# Comparing nanobody variants against a Lecanorineae protein

The target is the NADH:ubiquinone oxidoreductase intermediate-associated protein 30 domain-containing protein from Lecanorineae.

Target sequence: MNTTLQPYVLFGSTKPWLPPPWTTTDDRVRGGASQSYLSALPDNCANFHGHLDTSTLGGAGFASQFSPPEAAGTDKDGGDEERSWDLSAYDGIEVEVVGGKGDGKIYTLILKDEEAAGKRGDGREKAGINWEVDFKVGGEEGEGGGDVTRFFAPWKGFKATFRGKEKEDAGELKKGQVRRIGLMMRSYFGKQEGDFGVVLRAICARKTNAGEEGGAEERNAMDAVGRSQGSGPENTDTADHRPGKERGIGWIDWFSGLCTFRG

Starting nanobody sequence: EVQLVESGGGVVQPGGSLRLSCAASGFTFSPPDMYWYRQAAGIERELIASISSSGSAYYVDSVKGRFTISRDNSENTMYLQMNSLRAEDTGLYYCATDVIESGTYVSVWGQGTLVTVSS

Here is the predicted structure of the unmutated complex.
């Protein structure tokens, strides 16, 4: 039976990354010194890169890029409605990283499923809900011939945040109206800093393969080495370690465009 | 049901020009975003240009400034004007689009039109 739903490419590979340019949202909106870029590369890859400064904001820092609203969706009728992707038929998002280009850091994939809330009086965007999942880019190259590492995040692996704090009452991600995709580097309370970069081949929506049931965090390093499928479900001791609820405290407020912090 | 048909390929000398067309049928009123790809011998298909339903265009670096993508939504036709052609532009040129069928996105491809740049 050949009815397996094919992955749908959102960016890269068979779809352009640019133009229009992605929107930069770095901690500079709070007086920080971090900066990010999303740059086009040959073969329709993109480099998400920059510098994460943790000294200016006392160990905190973030740098992010969000897809242009015009990139969302492909089959909407004309009119004034904001574009979105209807990803209801898929099981999650896969990020494809070019092998040997990783820096060993943890990156965050973000989805926005609500229309933009407008701007503040100072021109900054108003805060909205972010649906976030982390993925770790393996540092050493080990796969000389296998040049792409894949990270798959099922929908349930995305956690809602608002103004940098986990928002437990956000309901469910609206898979039928994903509007923007974001990439972020953040400090994790000083655990990461400095120059960062990851070369992305693509971001796709896809169905799970057989045996992939479970949370996004459990598809970590095993899939990062380029193996298409493992033999057994050995999924318990990875990125989701302990209770796993500590991560979003404090510094995420800075990401949401909130103006109350010293910057 | 959605069908794409490319035309306009041919043999041209380096520095020459060609204009490719992609006629689309089977859409309701206006086609969605559309793409041009090319495939050289022994290489995977590569995206070279795209155009949104509203006319916003994207180009890969190797063709930027030499190729111009456009569309005529009243005729459901997309075009690729190729100027200053080089030998490395030789290949099979495809148009493509994505549609939703049965709740999923499906890529639709034309059969391709051959462009040969040689002296």
């Amino acid at each position: 039976m050949n009815t397996t739903l094919q992955p749908y490419v959102l960016f890269g590979s068979t779809k352009p990354w640019l133009p229009p340019p992605w929107t930069t949202t770095d901690d500079r909106v709070r007086g920080g010194a971090s900066q990010s870029y999303l740059s086009a590369l040959p073969d329709n890859c993109a480099n998400f890169h920059g510098h994460l400064d943790t000294s200016t904001l006392g160990g905190a820092g973030f740098a992010s890029q969000f897809s242009p609203p015009e990139a969302a969706g492909t089959d909407k009728d004309g009119g004034d409605e904001e574009r979105s992707w209807d990803l209801s038929a898929y099981d999650g998002i896969e990020v494809e990283v070019v092998g040997g280009k990783g820096d060993g850091k943890i990156y965050t994939l973000i989805l926005k499923d609500e229309e933009a809330a407008g701007k503040r009086g100072d021109g900054r965007e108003k805060a909205g809900i972010n649906w976030e999942v982390d993925f770790k880019v393996g540092g050493e190259e080990g796969e000389g011939g296998g040049d792409v590492t894949r990270f798959f995040a099922p929908w349930k692996g995305f956690k809602a945040t608002f103004r940098g704090k986990e928002k437990e009452d956000a309901g469910e991600l609206k898979k039928g109206q994903v509007r923007r995709i974001g990439l972020m580097m953040r400090s994790y309370f000083g655990k990461q800093e400095g120059d960062f970069g990851v070369v992305l081949r693509a971001i796709c929506a896809r169905k799970t393969n057989a045996g992939e049931e479970g949370g996004a965090e459990e598809r970590n390093a095993m899939d990062a080495v380029g193996r298409s499928q493992g033999s057994g479900p050995e999924n318990t001791d990875t990125a989701d370690h302990r209770p796993g609820k500590e991560r979003g405290i404090g510094w995420i407020d800075w990401f949401s465009g909130l103006c109350t912090f010293r910057g | 049901e959605v069908q794409l048909v490319e035309s306009g390929g041919g043999v041209v000398q380096p520095g020459g020009s060609l204009r490719l067309s992609c006629a689309a049928s089977g859409f309701t009123f206006s086609p969605p975003d559309m793409y041009w790809y090319r495939q050289a011998a022994g290489i995977e298909r590569e995206l070279i240009a795209s155009i949104s339903s509203s006319g916003s265009a994207y180009y890969v670096d190797s063709v930027k400034g030499r190729f111009t993508i456009s569309r005529d939504n009243s005729e459901n036709t997309m075009y690729l004007q190729m100027n200053s052609l080089r030998a490395e532009d030789t290949g099979l040129y495809y148009c493509a689009t994505d549609v939703i069928e049965s709740g999923t996105y499906v890529s639709v491809w034309g059969q391709g039109t051959l462009v040969t740049v040689s002296s």

All structures and outcomes here are computed predictions; binding has not been measured.

## 1. Thr104→Glu

Thr104→Glu, in the nanobody's CDR3, is predicted to weaken binding relative to the starting design. The threonine rests against target Leu5, whereas the glutamate variant cannot be placed reliably on the target. A negative charge may be a poor match for these nonpolar surroundings.

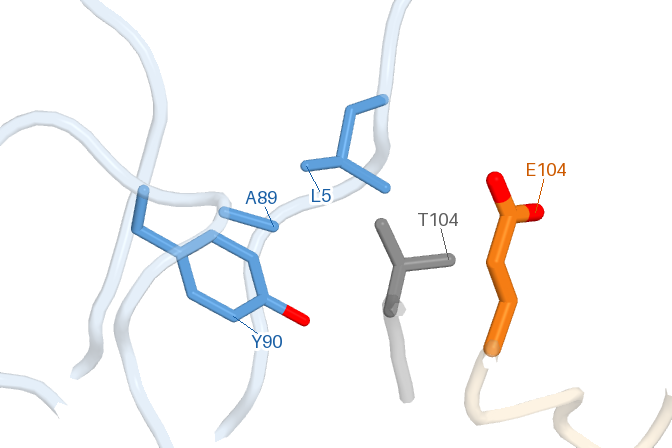
Thr104→Glu is overlaid on the earlier pose near target Leu5, Ala89 and Tyr90, with the old side chain gray, the new one orange and target residues blue. Throughout, dashed lines are the polar contacts of just the one model drawn; the text follows the consensus of the predictions, so the two can differ.

## 2. Asp33→Glu

The CDR1 mutation Asp33→Glu ranks worse than the start. Aspartate forms a salt bridge with target Arg83; with glutamate, the binding arrangement becomes uncertain. Since the charge is the same and the side chain is one carbon longer, this pairing may depend on reach as well as charge.

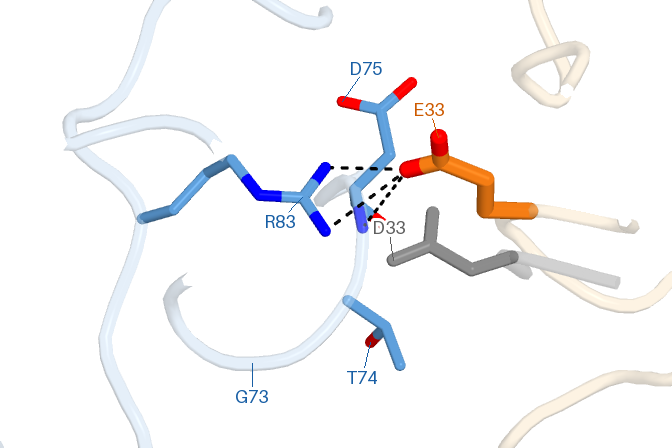
Asp33→Glu is shown with target Gly73, Thr74, Asp75 and Arg83.

## 3. Tyr35→Trp/Tyr105→Trp

With Tyr35→Trp/Tyr105→Trp, the modelled interface deteriorates. In CDR1, Tyr35 lies against target Lys15 and Pro16. In CDR3, Tyr105 contacts target Tyr8, Asp86 and Tyr90 and hydrogen-bonds to the Asp86 backbone. Tryptophan is bulkier and lacks the hydroxyl, which could matter at either site, but there is no dependable model of this complex to show where.

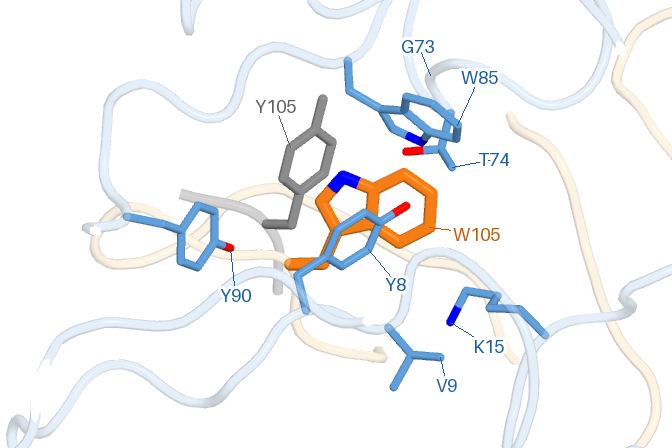
Tyr105→Trp is overlaid on the earlier pose among target residues including Tyr8, Trp85 and Tyr90.

## 4. Asp98→Gly

Asp98→Gly, in CDR3, is predicted to be deleterious. The aspartate sits against target Tyr8 and forms a salt bridge with target Lys15. Glycine has no side chain for either role and tends to loosen a loop, which may explain why the nanobody finds no well-defined position.

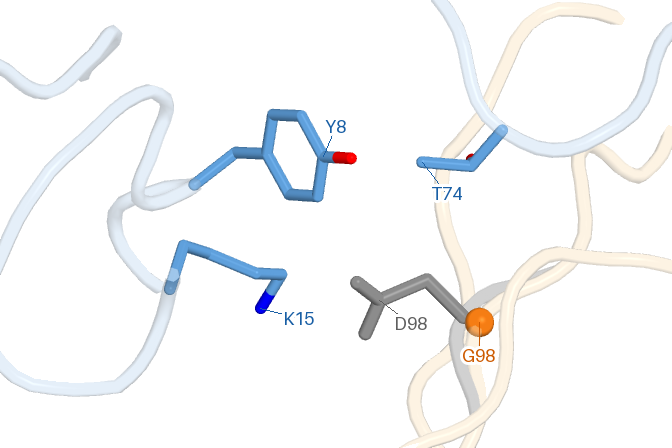
Asp98→Gly is overlaid on the earlier pose beside target Tyr8, Lys15 and Thr74.

## 5. Pro32→Thr/Tyr35→Glu

Combining two CDR1 mutations, Pro32→Thr/Tyr35→Glu, gives a variant that ranks worse. Pro32 only grazes target Thr74, while Tyr35 offers a broad ring to target Lys15 and Pro16. The new contacts are unresolved. Losing that ring is a plausible cause, though losing proline's rigidity could contribute too.

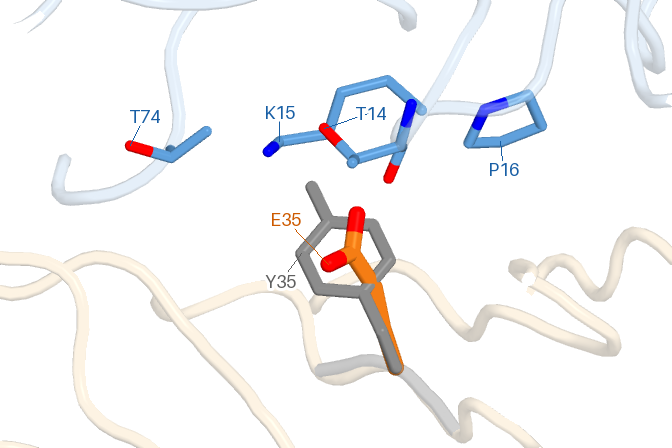
Tyr35→Glu is overlaid on the earlier pose with target Thr14, Lys15, Pro16 and Thr74.

## 6. Pro32→Leu/Asp98→Leu

Pro32→Leu/Asp98→Leu is predicted to weaken binding, so the start remains the best design so far. The model does not settle on a complex, but leucine cannot reproduce the salt bridge from nanobody Asp98 to target Lys15. That reading agrees with the glycine variant, although the two mutations cannot be judged separately.

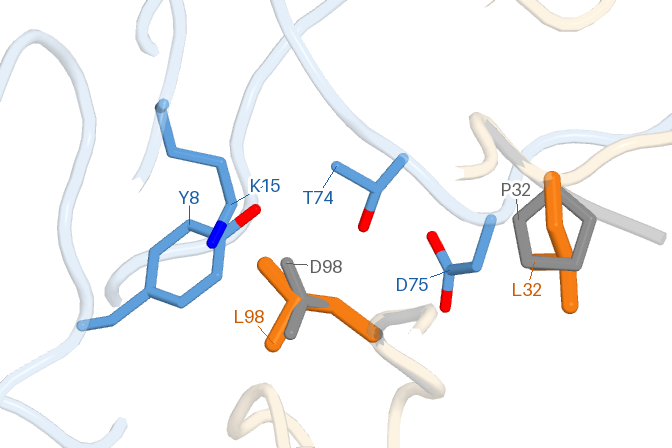
Pro32→Leu and Asp98→Leu are overlaid on the earlier pose near target Tyr8, Lys15, Thr74 and Asp75.

## 7. Thr104→Leu

Thr104→Leu is predicted to strengthen binding greatly. Where threonine touches target Leu5, leucine lies against target Ala89 and Tyr90. Its CDR3 neighbour Tyr105 also gains contact with target Trp85 and Leu87, while giving up its packing against Asp86.

Taken with the glutamate result, this suggests that position 104 suits a hydrophobic side chain, which may help seat the adjacent tyrosine. Leu104 is carried forward, and this variant becomes the best design so far.

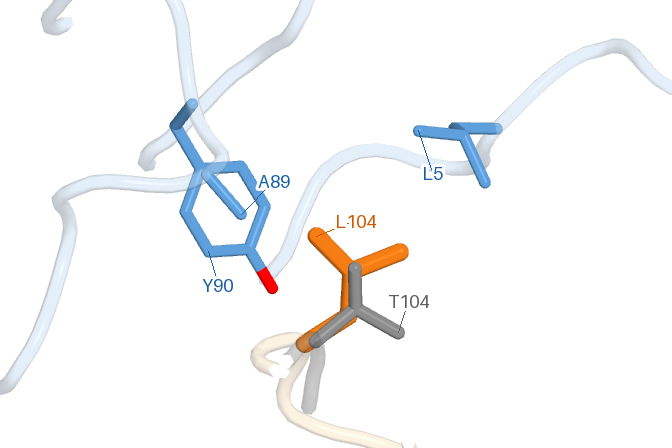
Thr104→Leu is shown with target Leu5, Ala89 and Tyr90.

## 8. Asp33→Phe/Asp98→Val

Asp33→Phe/Asp98→Val ranks far worse than the Leu104 design it is built on. The two aspartates pair with target Arg83 and Lys15, respectively, and with nonpolar replacements no clear binding mode emerges. Leaving both positive groups without these partners is probably costly, though each mutation's share is unknown.

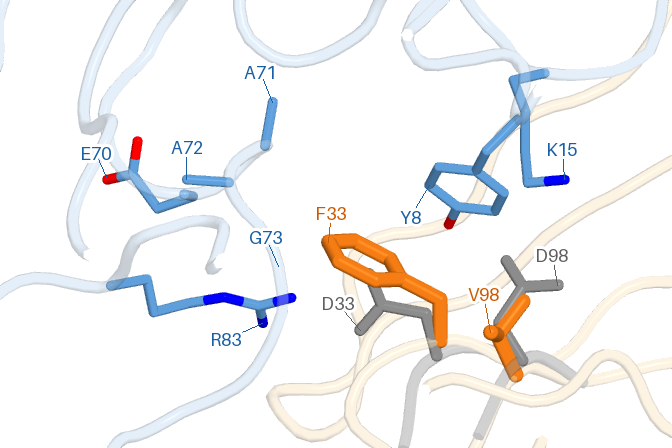
Asp33→Phe and Asp98→Val are overlaid on the earlier pose among target residues including Tyr8, Lys15 and Arg83.

## 9. Ser53→Asn/Asp98→Phe

On introducing Ser53→Asn/Asp98→Phe, the modelled interface deteriorates sharply. In the best design so far, CDR2 Ser53 hydrogen-bonds to target Arg83, and CDR3 Asp98 hydrogen-bonds to target Tyr8 as well as pairing with Lys15. Phenylalanine can make neither of aspartate's polar interactions, and asparagine may not fit where serine does. The variant's placement is too uncertain to distinguish these explanations.

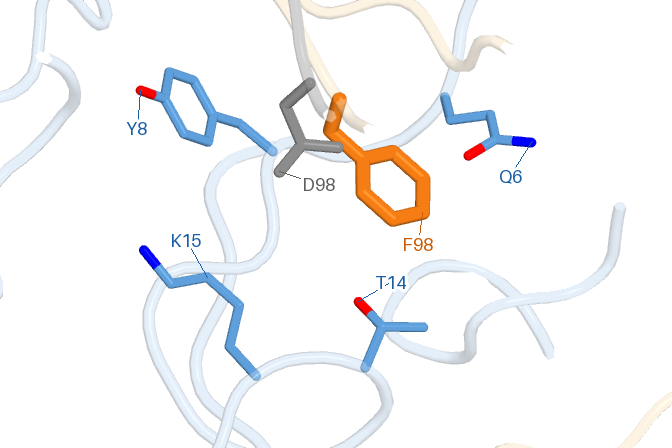
Asp98→Phe is shown with target Gln6, Tyr8, Thr14 and Lys15.

## 10. Ser107→Phe

Ser107→Phe, in CDR3, is predicted to be strongly deleterious. Serine makes no consistent contact with the target, whereas phenylalanine reaches target Lys15, and nanobody Ser53 gains a hydrogen bond to target Asp75. Meanwhile, framework Leu47 loses contact with target Lys15, as does nanobody Tyr105 with target Trp85.

The large ring may disturb the existing fit around Lys15, but these exchanges do not readily explain so large a drop. Adding a contact need not improve a design.

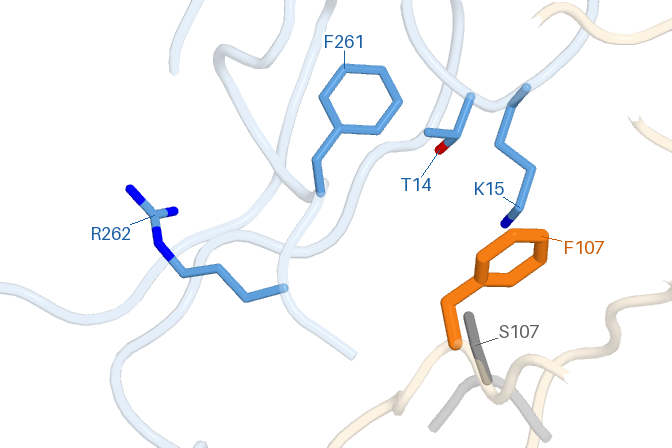
Ser107→Phe is shown with target Thr14, Lys15, Phe261 and Arg262.

## 11. Tyr105→Ser

The Tyr105→Ser variant ranks far worse than the best design so far. The tyrosine nestles among target Tyr8, Trp85 and Leu87 and hydrogen-bonds to the Asp86 backbone, while its own backbone bonds to target Tyr90. With serine, the model finds no convincing complex, probably because so short a side chain can neither fill that space nor deliver a hydroxyl to the same spot.

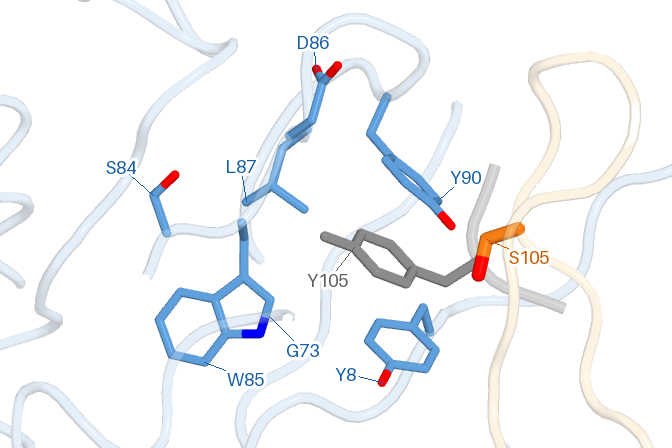
Tyr105→Ser is overlaid on the earlier pose among target residues including Tyr8, Trp85, Asp86, Leu87 and Tyr90.

## 12. Tyr35→Leu

Tyr35→Leu is predicted to weaken binding substantially. It removes the ring that covers target Lys15 and Pro16, and leucine's own contacts cannot be assigned with confidence. This single mutation isolates position 35 and suggests that hydrophobicity alone is insufficient there: tyrosine's flat shape, length or hydroxyl seems to matter.

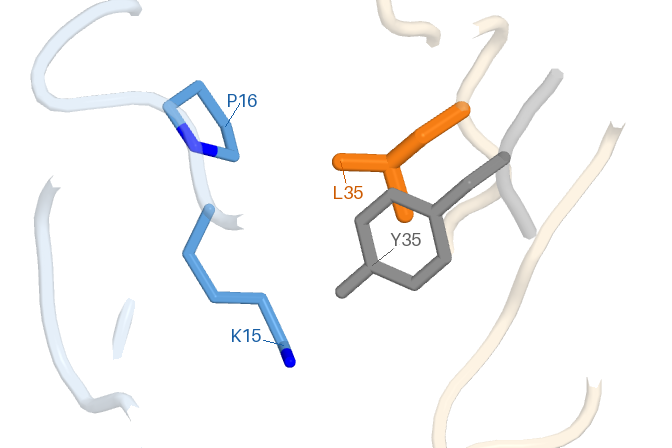
Tyr35→Leu is shown with target Lys15 and Pro16.

## 13. Pro31→Arg/Ile100→Lys

With Pro31→Arg/Ile100→Lys, the modelled interface improves. Neither original residue engages the target consistently. In CDR3, Lys100 now packs against target Asp86 and forms a salt bridge with it. In CDR1, Arg31 touches target Asp75, hydrogen-bonds to the backbone of target Gly79 and uses its own backbone to bond to target Arg83, although this brings two positive charges close together. The nanobody shifts position, and its Tyr105 regains packing against target Asp86.

Long, positive side chains plausibly suit these aspartate-rich target loops, but neither mutation can take the credit alone. Both are carried forward alongside Leu104.

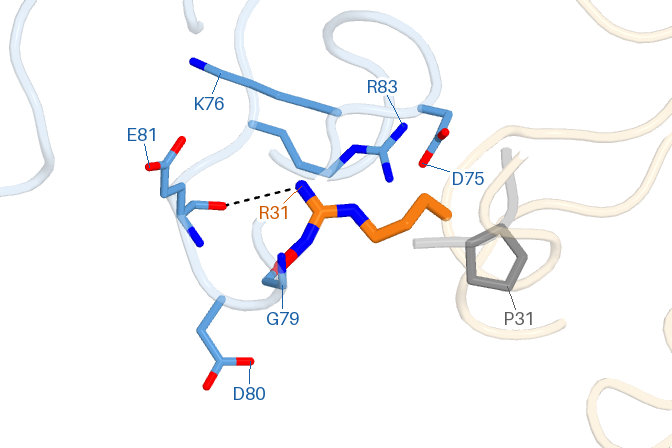
Pro31→Arg is shown with the earlier nanobody overlaid on the new pose, near target residues including Asp75, Gly79 and Arg83.

## 14. Pro32→Arg

Adding Pro32→Arg in CDR1 is predicted to be beneficial, and the mutation is kept. Arginine lies against target Asp75, just as proline does in the preceding design. Nanobody Asp98 gains contact with target Thr74, while nanobody Arg31 loses its contact with target Asp75 and its backbone hydrogen bond to Arg83. Packing between nanobody Tyr105 and target Asp86 also disappears.

Extra positive charge near an acidic loop, or a freer backbone, may help, but the contacts alone give no clear explanation.

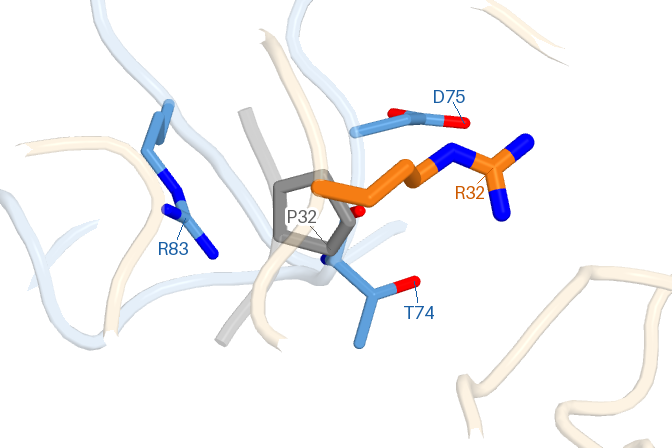
Pro32→Arg is shown with target Thr74, Asp75 and Arg83.

## The resulting design and what the target wants

The best design overall carries Pro31→Arg/Pro32→Arg/Ile100→Lys/Thr104→Leu. It ranks far better than the start, and its interface is predicted with confidence.

Final sequence: EVQLVESGGGVVQPGGSLRLSCAASGFTFSRRDMYWYRQAAGIERELIASISSSGSAYYVDSVKGRFTISRDNSENTMYLQMNSLRAEDTGLYYCATDVKESGLYVSVWGQGTLVTVSS

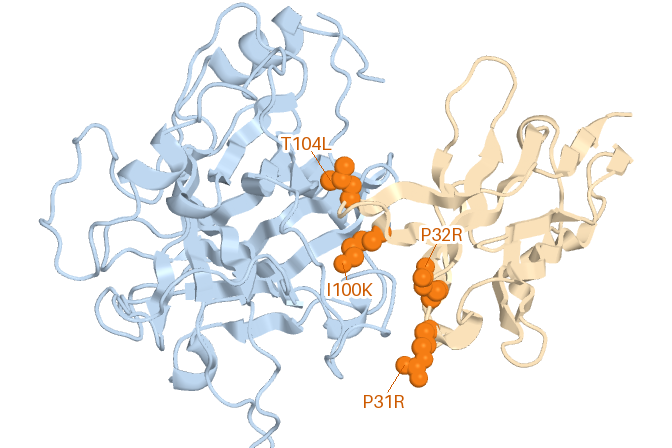
The whole final complex is shown with the target pale blue, the nanobody pale orange and the side chains that differ from the start as orange spheres.

The predictions favor a hydrophobic and aromatic anchor in CDR3: leucine at 104 against target Ala89, Tyr90 and Lys207, and tyrosine at 105 among target Tyr8, Trp85, Leu87 and Tyr90. They also favor tyrosine at 35, against target Lys15. Nanobody Tyr37, Leu47 and Tyr58 cover the target loop from Thr14 to Pro19, though no variant tests them.

Around these contacts, the preferred charge depends on the local partner. The predictions favor aspartates at 33 and 98, facing target Arg83 and Lys15, and positive side chains facing the acidic loops. In the final model, Arg32 touches target Asp75, while Arg31 and Lys100, tested only together, form salt bridges with target Asp77 and Asp86, respectively.

They argue against lengthening the nanobody's Asp33, removing the charge at 98, replacing the tyrosines at 35 and 105, placing an acid at 104 or adding a bulky ring at 107.